# Editing a nanobody against a DUF2093 protein

The target is a DUF2093 domain-containing protein from Alphaproteobacteria.

Target sequence: MDNMSKPAIVEYGPGQFKIVSQGSYVLCAVTGQRIALERLKYWSVEHQEAYATLDAVHQRHDKPLNSGD

Starting nanobody, numbered sequentially along the chain: QVQLVESGGGLVQAGDSLRLACAASGITSRITLMGWFRQAPGKEREYIARILSSTGSTYYADSVKGRYTISRDNAKNTAYLQMNSLKPEDTANYYCAASTKKVFIGGADPFDYWGQGTQVTVSS

Predicted structure:
Amino acid sequence: MDNMSKPAIVEYGPGQFKIVSQGSYVLCAVTGQRIALERLKYWSVEHQEAYATLDAVHQRHDKPLNSGD
Amino acid sequence: QVQLVESGGGLVQAGDSLRLACAASGITSRITLMGWFRQAPGKEREYIARILSSTGSTYYADSVKGRYTISRDNAKNTAYLQMNSLKPEDTANYYCAASTKKVFIGGADPFDYWGQGTQVTVSS
């Protein structure tokens, strides 16, 4: 699959993502860390960005799921 | 909690149109995603369409693309599914689903809330 060490271009959807341009990783929008596609777990569909860790998610989106805006 | 109520189902003939509505109530968090599924007797539930509240971006399964249109009235927290050129194969129980998630987890079900379903029957 991944014959080159280069970034992928990905379209993020609810519950799944789609590879638009082949690559081995994406970057965390918060930390800049490389996230291997096989380890990609957290993303925002609205912002089209990925997060390396739950801490990065919380830093980016600092509100509980069931609270008001 | 969020409660979803579907309406607009019924018995129609092949070639007819129907419009389903899904009204959300009990909202304590912003709804970020609304979608439609269907389940025919003896078959697995099929994900057929969804709309994002923020951008209005849509997705359609190939089985309904070009014939179904999802839309949303954000002021009423209501999603609609316009179904045109109906076929007997479209006969199913149609379910609305919604999410209040801001961040999605790969491999996890993106939908938090489910309606009770509304029956659509298309006769030949």
């Amino acid at each position: 699959m991944d014959n080159m060490s280069k970034p992928a271009i990905v379209e993020y959807g609810p519950g799944q993502f789609k590879i638009v341009s082949q690559g081995s990783y994406v970057l965390c929008a918060v930390t800049g860390q490389r996230i291997a596609l096989e380890r990609l777990k957290y993303w925002s569909v609205e912002h089209q960005e990925a997060y390396a860790t739950l801490d990065a998610v919380h830093q980016r989106h600092d509100k509980p799921l069931n609270s008001g805006d | 909690q969020v409660q979803l109520v579907e309406s607009g189902g019924g018995l129609v003939q092949a070639g007819d149109s129907l419009r389903l509505a899904c009204a959300a109530s009990g909202i304590t968090s912003r709804i970020t995603l609304m979608g439609w599924f269907r389940q025919a007797p003896g078959k697995e539930r099929e994900y057929i369409a969804r709309i994002l509240s923020s951008t209005g971006s849509t997705y359609y399964a190939d089985s309904v693309k070009g014939r179904y249109t999802i839309s949303r009235d954000n002021a009423k927290n209501t999603a609609y599914l316009q179904m045109n050129s109906l076929k007997p194969e479209d006969t199913a129980n149609y379910y609305c689903a919604a999410s209040t998630k801001k961040v999605f987890i790969g491999g996890a079900d993106p939908f938090d809330y489910w309606g009770q379903g509304t029956q659509v029957t298309v006769s030949s």

All structures and binding outcomes here are computed predictions, and none has been tested by experiment.

## The binder's CDR loops

Design 1. What impact does R50->G have on the starting nanobody's binding strength?

Prediction: Binding weakens. Binder R50, in CDR2, rests against target P14, and with glycine there the model cannot place the nanobody reliably. The long side chain probably supplies a surface for the proline ring that glycine cannot. The starting sequence stays as the current lead.

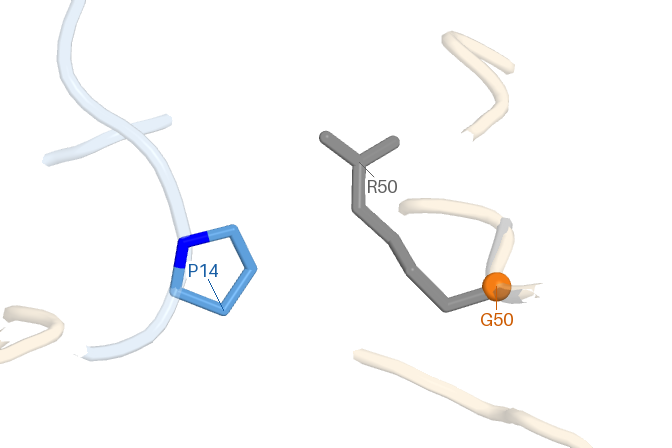
R50->G near target P14, with the variant laid onto the earlier pose, the old side chain in gray, the new in orange and the target in blue. Only one of the repeated predictions is pictured each time, with dashes for its possible hydrogen bonds; the discussion ignores those that don't recur across predictions.

Design 2. Would the Y113->I variant be preferred over the current lead?

Prediction: No, the lead binds better, and the variant's position on the target is uncertain. Binder Y113, in CDR3, has no lasting contact with the target, so contacts do not explain the loss. Its ring may help support the loop.

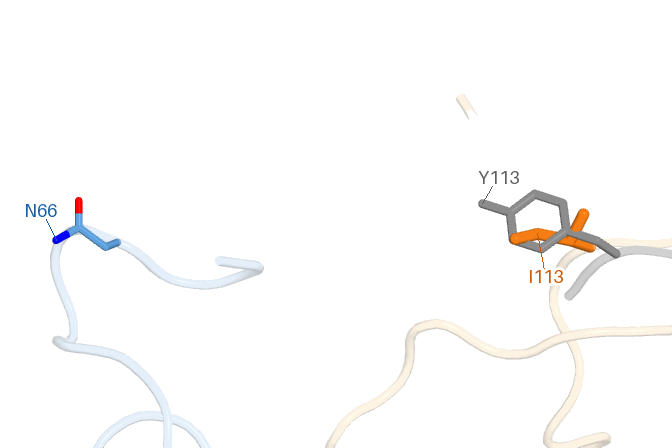
Y113->I, shown with target N66.

Design 3. Would G106->P leave binding unaffected?

Prediction: No, binding drops. Binder G106, in CDR3, forms a backbone-to-backbone hydrogen bond with target K41, whereas the proline variant finds no convincing binding mode. Proline lacks an amide hydrogen and restricts the backbone, either of which could spoil this pairing.

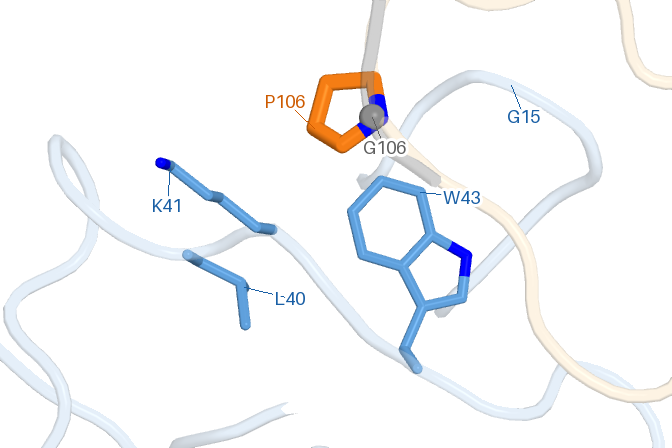
G106->P, shown with target G15, L40, K41 and W43.

Design 4. How does L52->F affect binding strength?

Prediction: Binding strength decreases. Binder L52, in CDR2, lies against target P14 and V45, a nonpolar patch well suited to leucine. With phenylalanine, no dependable complex emerges. The ring is also nonpolar, so size or shape is the likely problem.

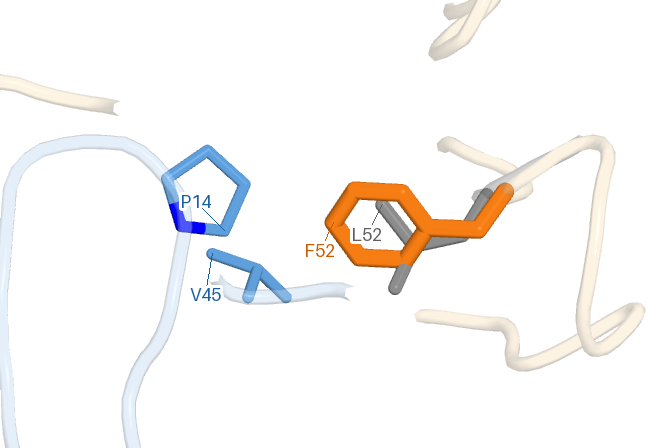
L52->F, shown with target P14 and V45.

Design 5. Would R30->Q + L52->W be preferred over the current lead?

Prediction: No, the lead binds better, and the variant cannot be placed with confidence. Binder R30, in CDR1, has no steady partner in the lead, while L52 meets target P14 and V45. Tryptophan may crowd that patch, as phenylalanine seems to, though the glutamine could also contribute.

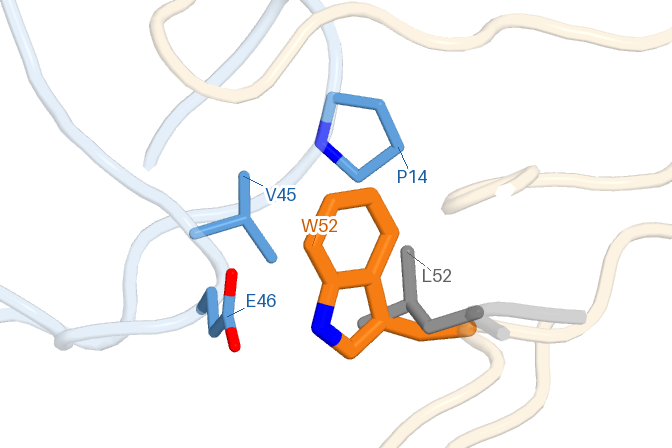
L52->W, shown with target P14, V45 and E46.

Design 6. Is binding unaffected by R50->W + S54->V?

Prediction: Yes, essentially, so the lead is unchanged. Binder W50 takes over the arginine's contact with target P14, and V54 touches target E46 as the serine does. Taken with the glycine result, this suggests that position 50 needs bulk more than charge, although the two edits could be offsetting each other.

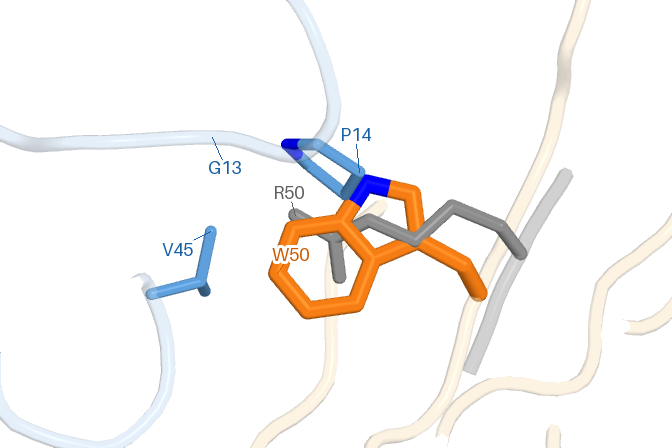
R50->W, shown with target G13, P14 and V45.

Design 7. What does I105->S + P110->Q do to binding strength?

Prediction: Binding weakens, and the arrangement of the complex becomes unclear. In the lead's CDR3, I105 leans on target K41 and Y42, and P110 meets target P14. Both edits put polar groups where nonpolar side chains make contact, and losing proline may also loosen the loop. Their effects cannot be separated.

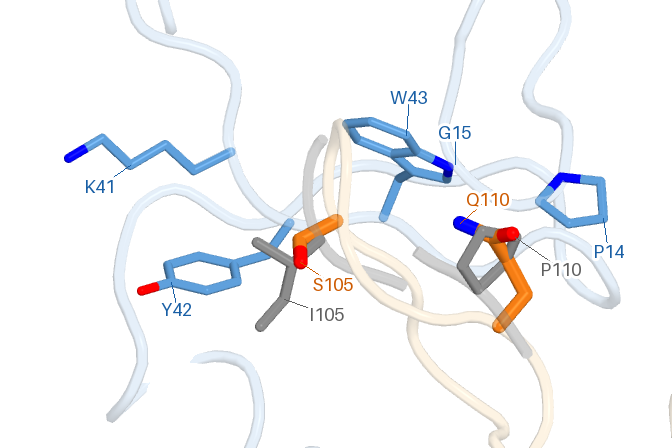
I105->S + P110->Q, shown with target P14, G15, K41, Y42 and W43.

## The rim of the interface

Design 8. Would T28->L be preferred over the current lead?

Prediction: No, neither binds better, and the lead stays. Binder position 28, in CDR1, makes no persistent contact as threonine or as leucine. The added nonpolar surface apparently has nothing on the target to cover.

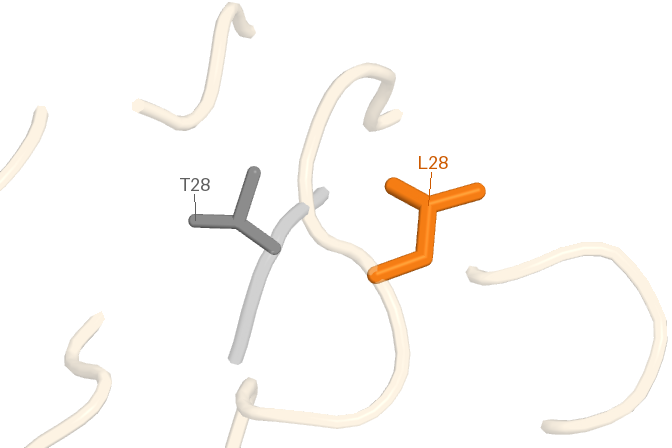
T28->L, with the old binder laid onto the new pose and no target residue close enough to draw.

Design 9. Would T100->I leave binding as it is?

Prediction: No, binding rises, and this design becomes the current lead. Neither threonine nor isoleucine at this CDR3 position touches the target consistently, so the contacts offer no explanation. Isoleucine keeps threonine's branched shape without its hydroxyl, and might steady the loop indirectly.

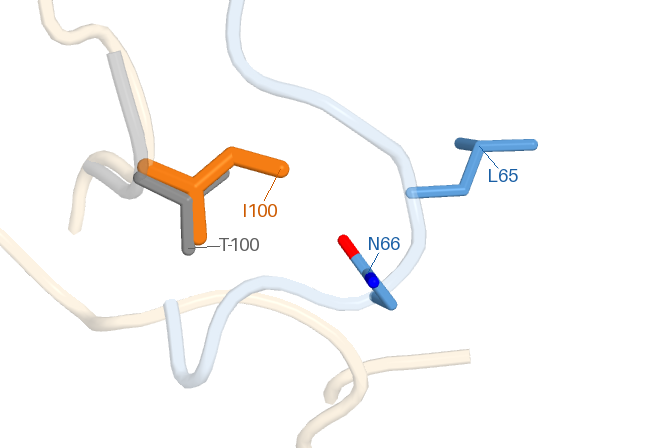
T100->I, shown with target L65 and N66.

Design 10. What is the impact of S54->N on binding strength?

Prediction: Binding strength decreases, so the lead keeps its serine. At this CDR2 position, both serine and asparagine sit against target E46. The amide gains no hydrogen bond to the glutamate, but the unchanged contact does not reveal why it fares worse.

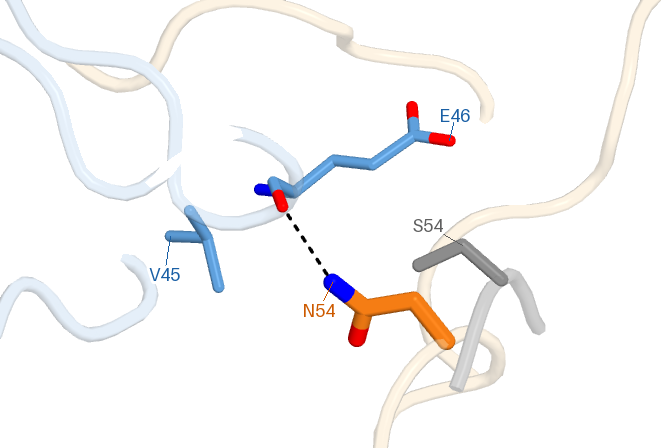
S54->N, shown with target V45 and E46.

Design 11. Would S54->K + I105->V be preferred over the current lead?

Prediction: Yes, it binds better, and both edits join I100 in the lead. Binder K54 keeps the contact with target E46 and adds a salt bridge to it, while V105 preserves isoleucine's contacts with target K41 and Y42. Elsewhere, binder P110 gains a contact with target G15, and binder R30 loses a salt bridge that it makes to E46 in the preceding lead. Pairing lysine with glutamate is a plausible source of the gain, but neither edit is tested alone.

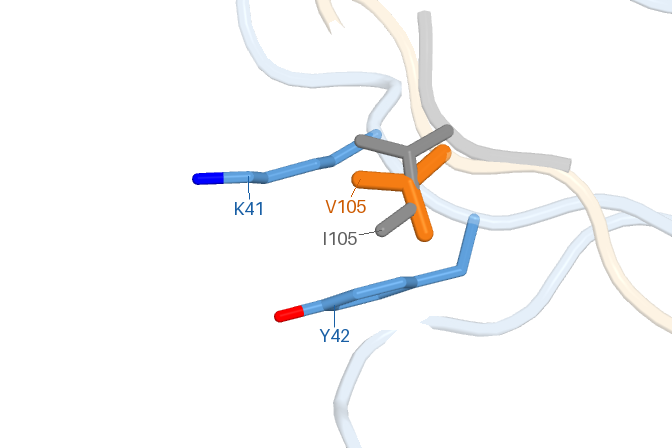
I105->V, shown with target K41 and Y42.

Design 12. Is binding unaffected by S57->R?

Prediction: No, binding drops sharply, and the edit is discarded. Binder S57, in CDR2, has no regular partner, whereas arginine forms a salt bridge with target E11. The nanobody also shifts. Binder R50 gains a hydrogen bond to the backbone of target P14 and binder Y59 comes against that proline, but binder P110 loses touch with target P14 and G15. The new charge pair appears to come at the expense of a better overall fit.

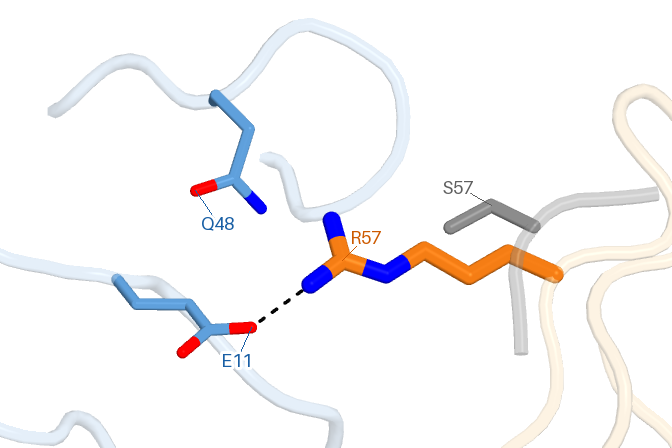
S57->R, shown with target E11 and Q48.

## The CDR3 tip and the surface around target P14

Design 13. How does V103->A + G106->D affect binding strength?

Prediction: Binding weakens, so neither edit is kept. Binder V103 nestles against target Y51, V57 and H61, while the shorter alanine only grazes target W43, V57 and H61. Binder D106 retains the backbone hydrogen bond to target K41 and adds contacts with K41 and W43. An underfilled site at 103 could explain the loss, though an acidic group beside the tryptophan may also be unfavorable.

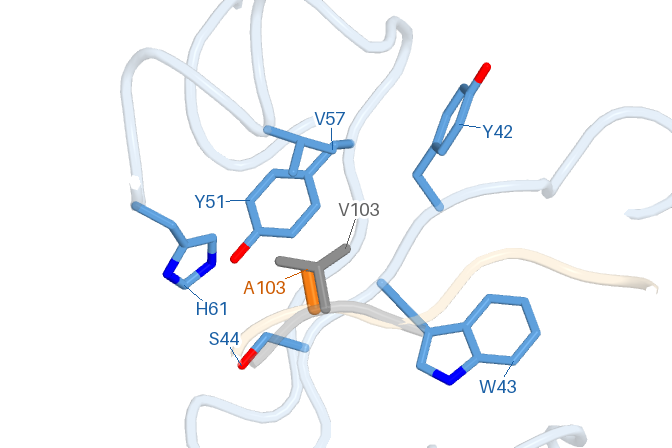
V103->A, shown with target Y42, W43, S44, Y51, V57 and H61.

Design 14. Would L33->F be preferred over the current lead?

Prediction: No, the lead binds far better. Binder position 33, in CDR1, touches target P14 as either leucine or phenylalanine, so no lost contact accounts for the drop. Binder R50, F104 and P110 also gather around this proline, and a rigid ring may fit poorly among them.

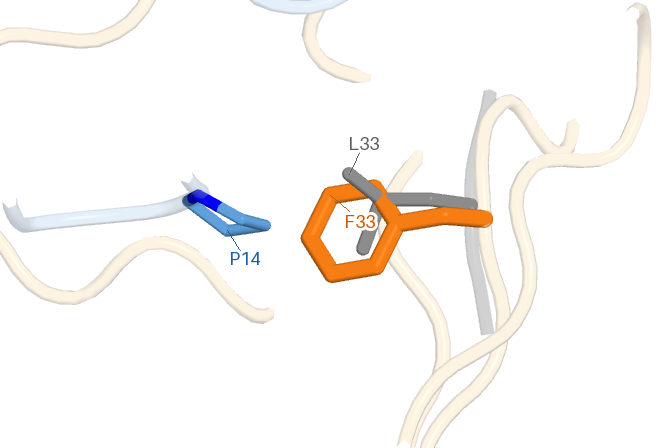
L33->F, shown with target P14.

Design 15. Would L52->Y + F104->L leave binding unaffected?

Prediction: No, binding falls steeply, and the model settles on no trustworthy complex. In the lead, binder L52 touches target V45. Binder F104, in CDR3, lies against target P14, W43 and V45, and its backbone hydrogen-bonds to that of W43. Tyrosine at 52 matches the poor showing of other aromatics there, and leucine at 104 gives up a broad, flat surface. Either edit or both could be responsible.

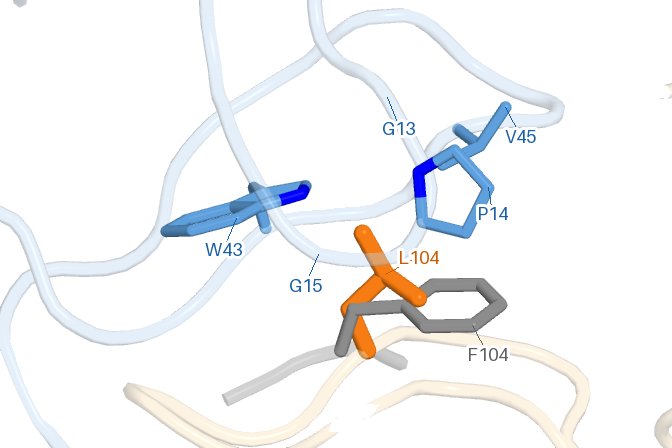
F104->L near target G13, P14, G15, W43 and V45, with the variant laid onto the earlier pose.

Design 16. What impact does F104->Y have on binding strength?

Prediction: Binding strength increases, and Y104 is carried into the lead. Tyrosine keeps phenylalanine's contacts with target P14, W43 and V45, along with the backbone hydrogen bond to W43. An aromatic ring seems well matched to these nonpolar neighbors. The hydroxyl gains no identified partner, so the contacts leave the improvement itself unexplained.

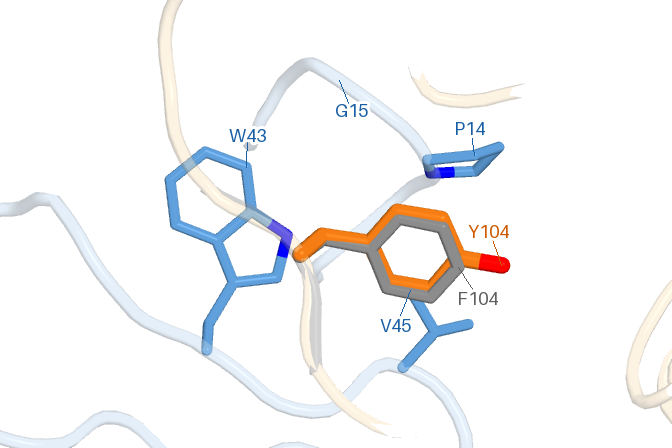
F104->Y, shown with target P14, G15, W43 and V45.

Design 17. Would T32->S + G106->A be preferred over the current lead?

Prediction: Yes, it binds better and becomes the lead. Binder position 32, in CDR1, has no sustained target contact before or after. Binder A106 keeps the backbone hydrogen bond to target K41 and now also touches K41 and W43, while the salt bridge from binder R30 to target E46 returns. A methyl group may fill a small gap without proline's constraints or aspartate's charge, but the credit cannot be divided between the edits.

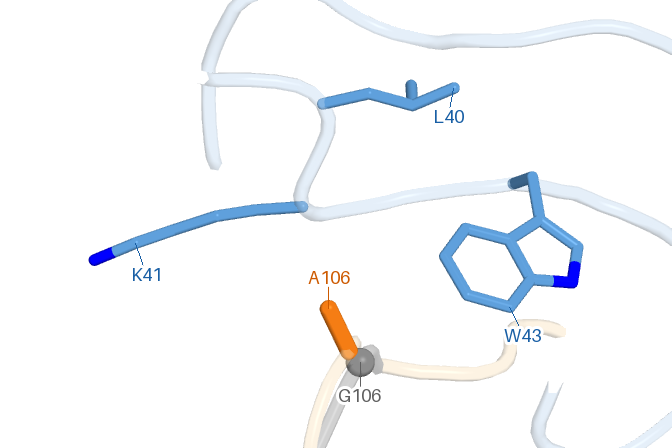
G106->A, shown with target L40, K41 and W43.

Design 18. Is binding unaffected by L33->I?

Prediction: No, binding drops greatly, and the lead keeps leucine. Binder I33 still meets target P14 and also reaches target V45. Around it, binder F111 gains contact with P14 while binder R50 and L52 lose theirs. Moving the side chain's branch point apparently rearranges the cluster around the proline. Together with the phenylalanine result, this suggests that leucine's particular shape matters.

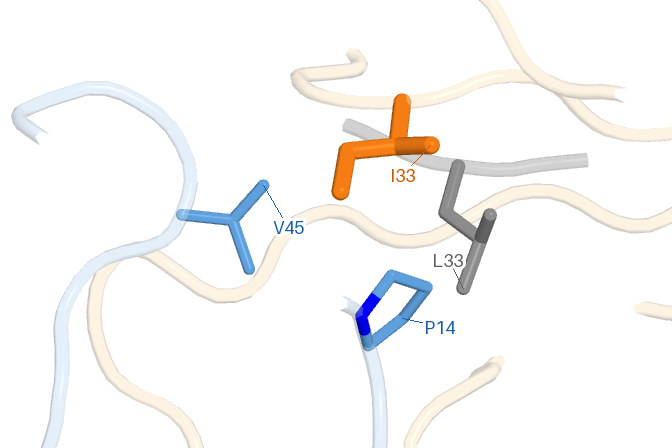
L33->I, shown with target P14 and V45.

## The assembled interface

The best design overall is design 17, which carries T32->S + S54->K + T100->I + F104->Y + I105->V + G106->A. It is predicted to bind far better than the starting nanobody, and its interface is modelled with confidence.

Final sequence: QVQLVESGGGLVQAGDSLRLACAASGITSRISLMGWFRQAPGKEREYIARILSKTGSTYYADSVKGRYTISRDNAKNTAYLQMNSLKPEDTANYYCAASIKKVYVAGADPFDYWGQGTQVTVSS

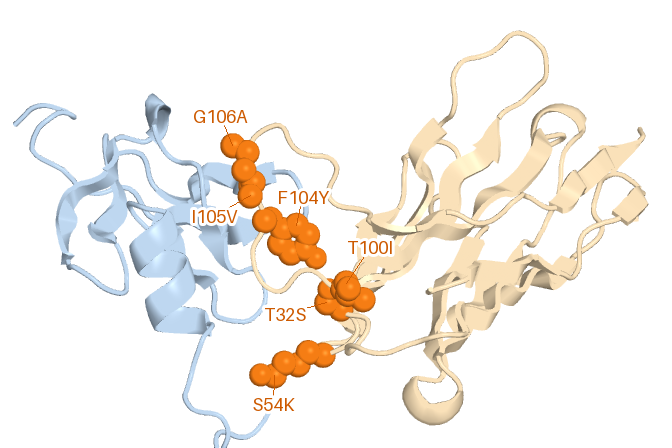
The final complex, with the target in pale blue, the binder in pale orange and the side chains that differ from the start as orange spheres.

## What this target wants from a binder

The predictions favor a close fit around target P14 and neighboring V45. Binder L33, R50, L52, Y104 and P110 all meet the proline. Leucine is preferred at both 33 and 52. Position 50 seems to need a large side chain, with tryptophan tolerated alongside a second edit. At 104, tyrosine does better than phenylalanine.

They also favor a CDR3 whose backbone pairs with target W43 and K41 through binder positions 104 and 106. Along this stretch, the best design has valine at 103 against target Y51, V57 and H61, valine at 105 against target Y42, and a small alanine at 106. At the rim, positively charged binder K54 and R30 complement target E46. The support for K54, V105 and A106 comes only from paired edits. Away from steady contacts, isoleucine at 100 and tyrosine at 113 are favored for reasons that remain unclear.

The predictions argue against aromatics at 52, phenylalanine or isoleucine at 33, glycine at 50, asparagine at 54 and proline at 106. Paired edits also cast doubt on shrinking 103 or 104, placing aspartate at 106 and making 105 or 110 polar. Arginine at 57 is strongly disfavored despite its salt bridge, which suggests that a new contact is worth having only if the fit around target P14 survives.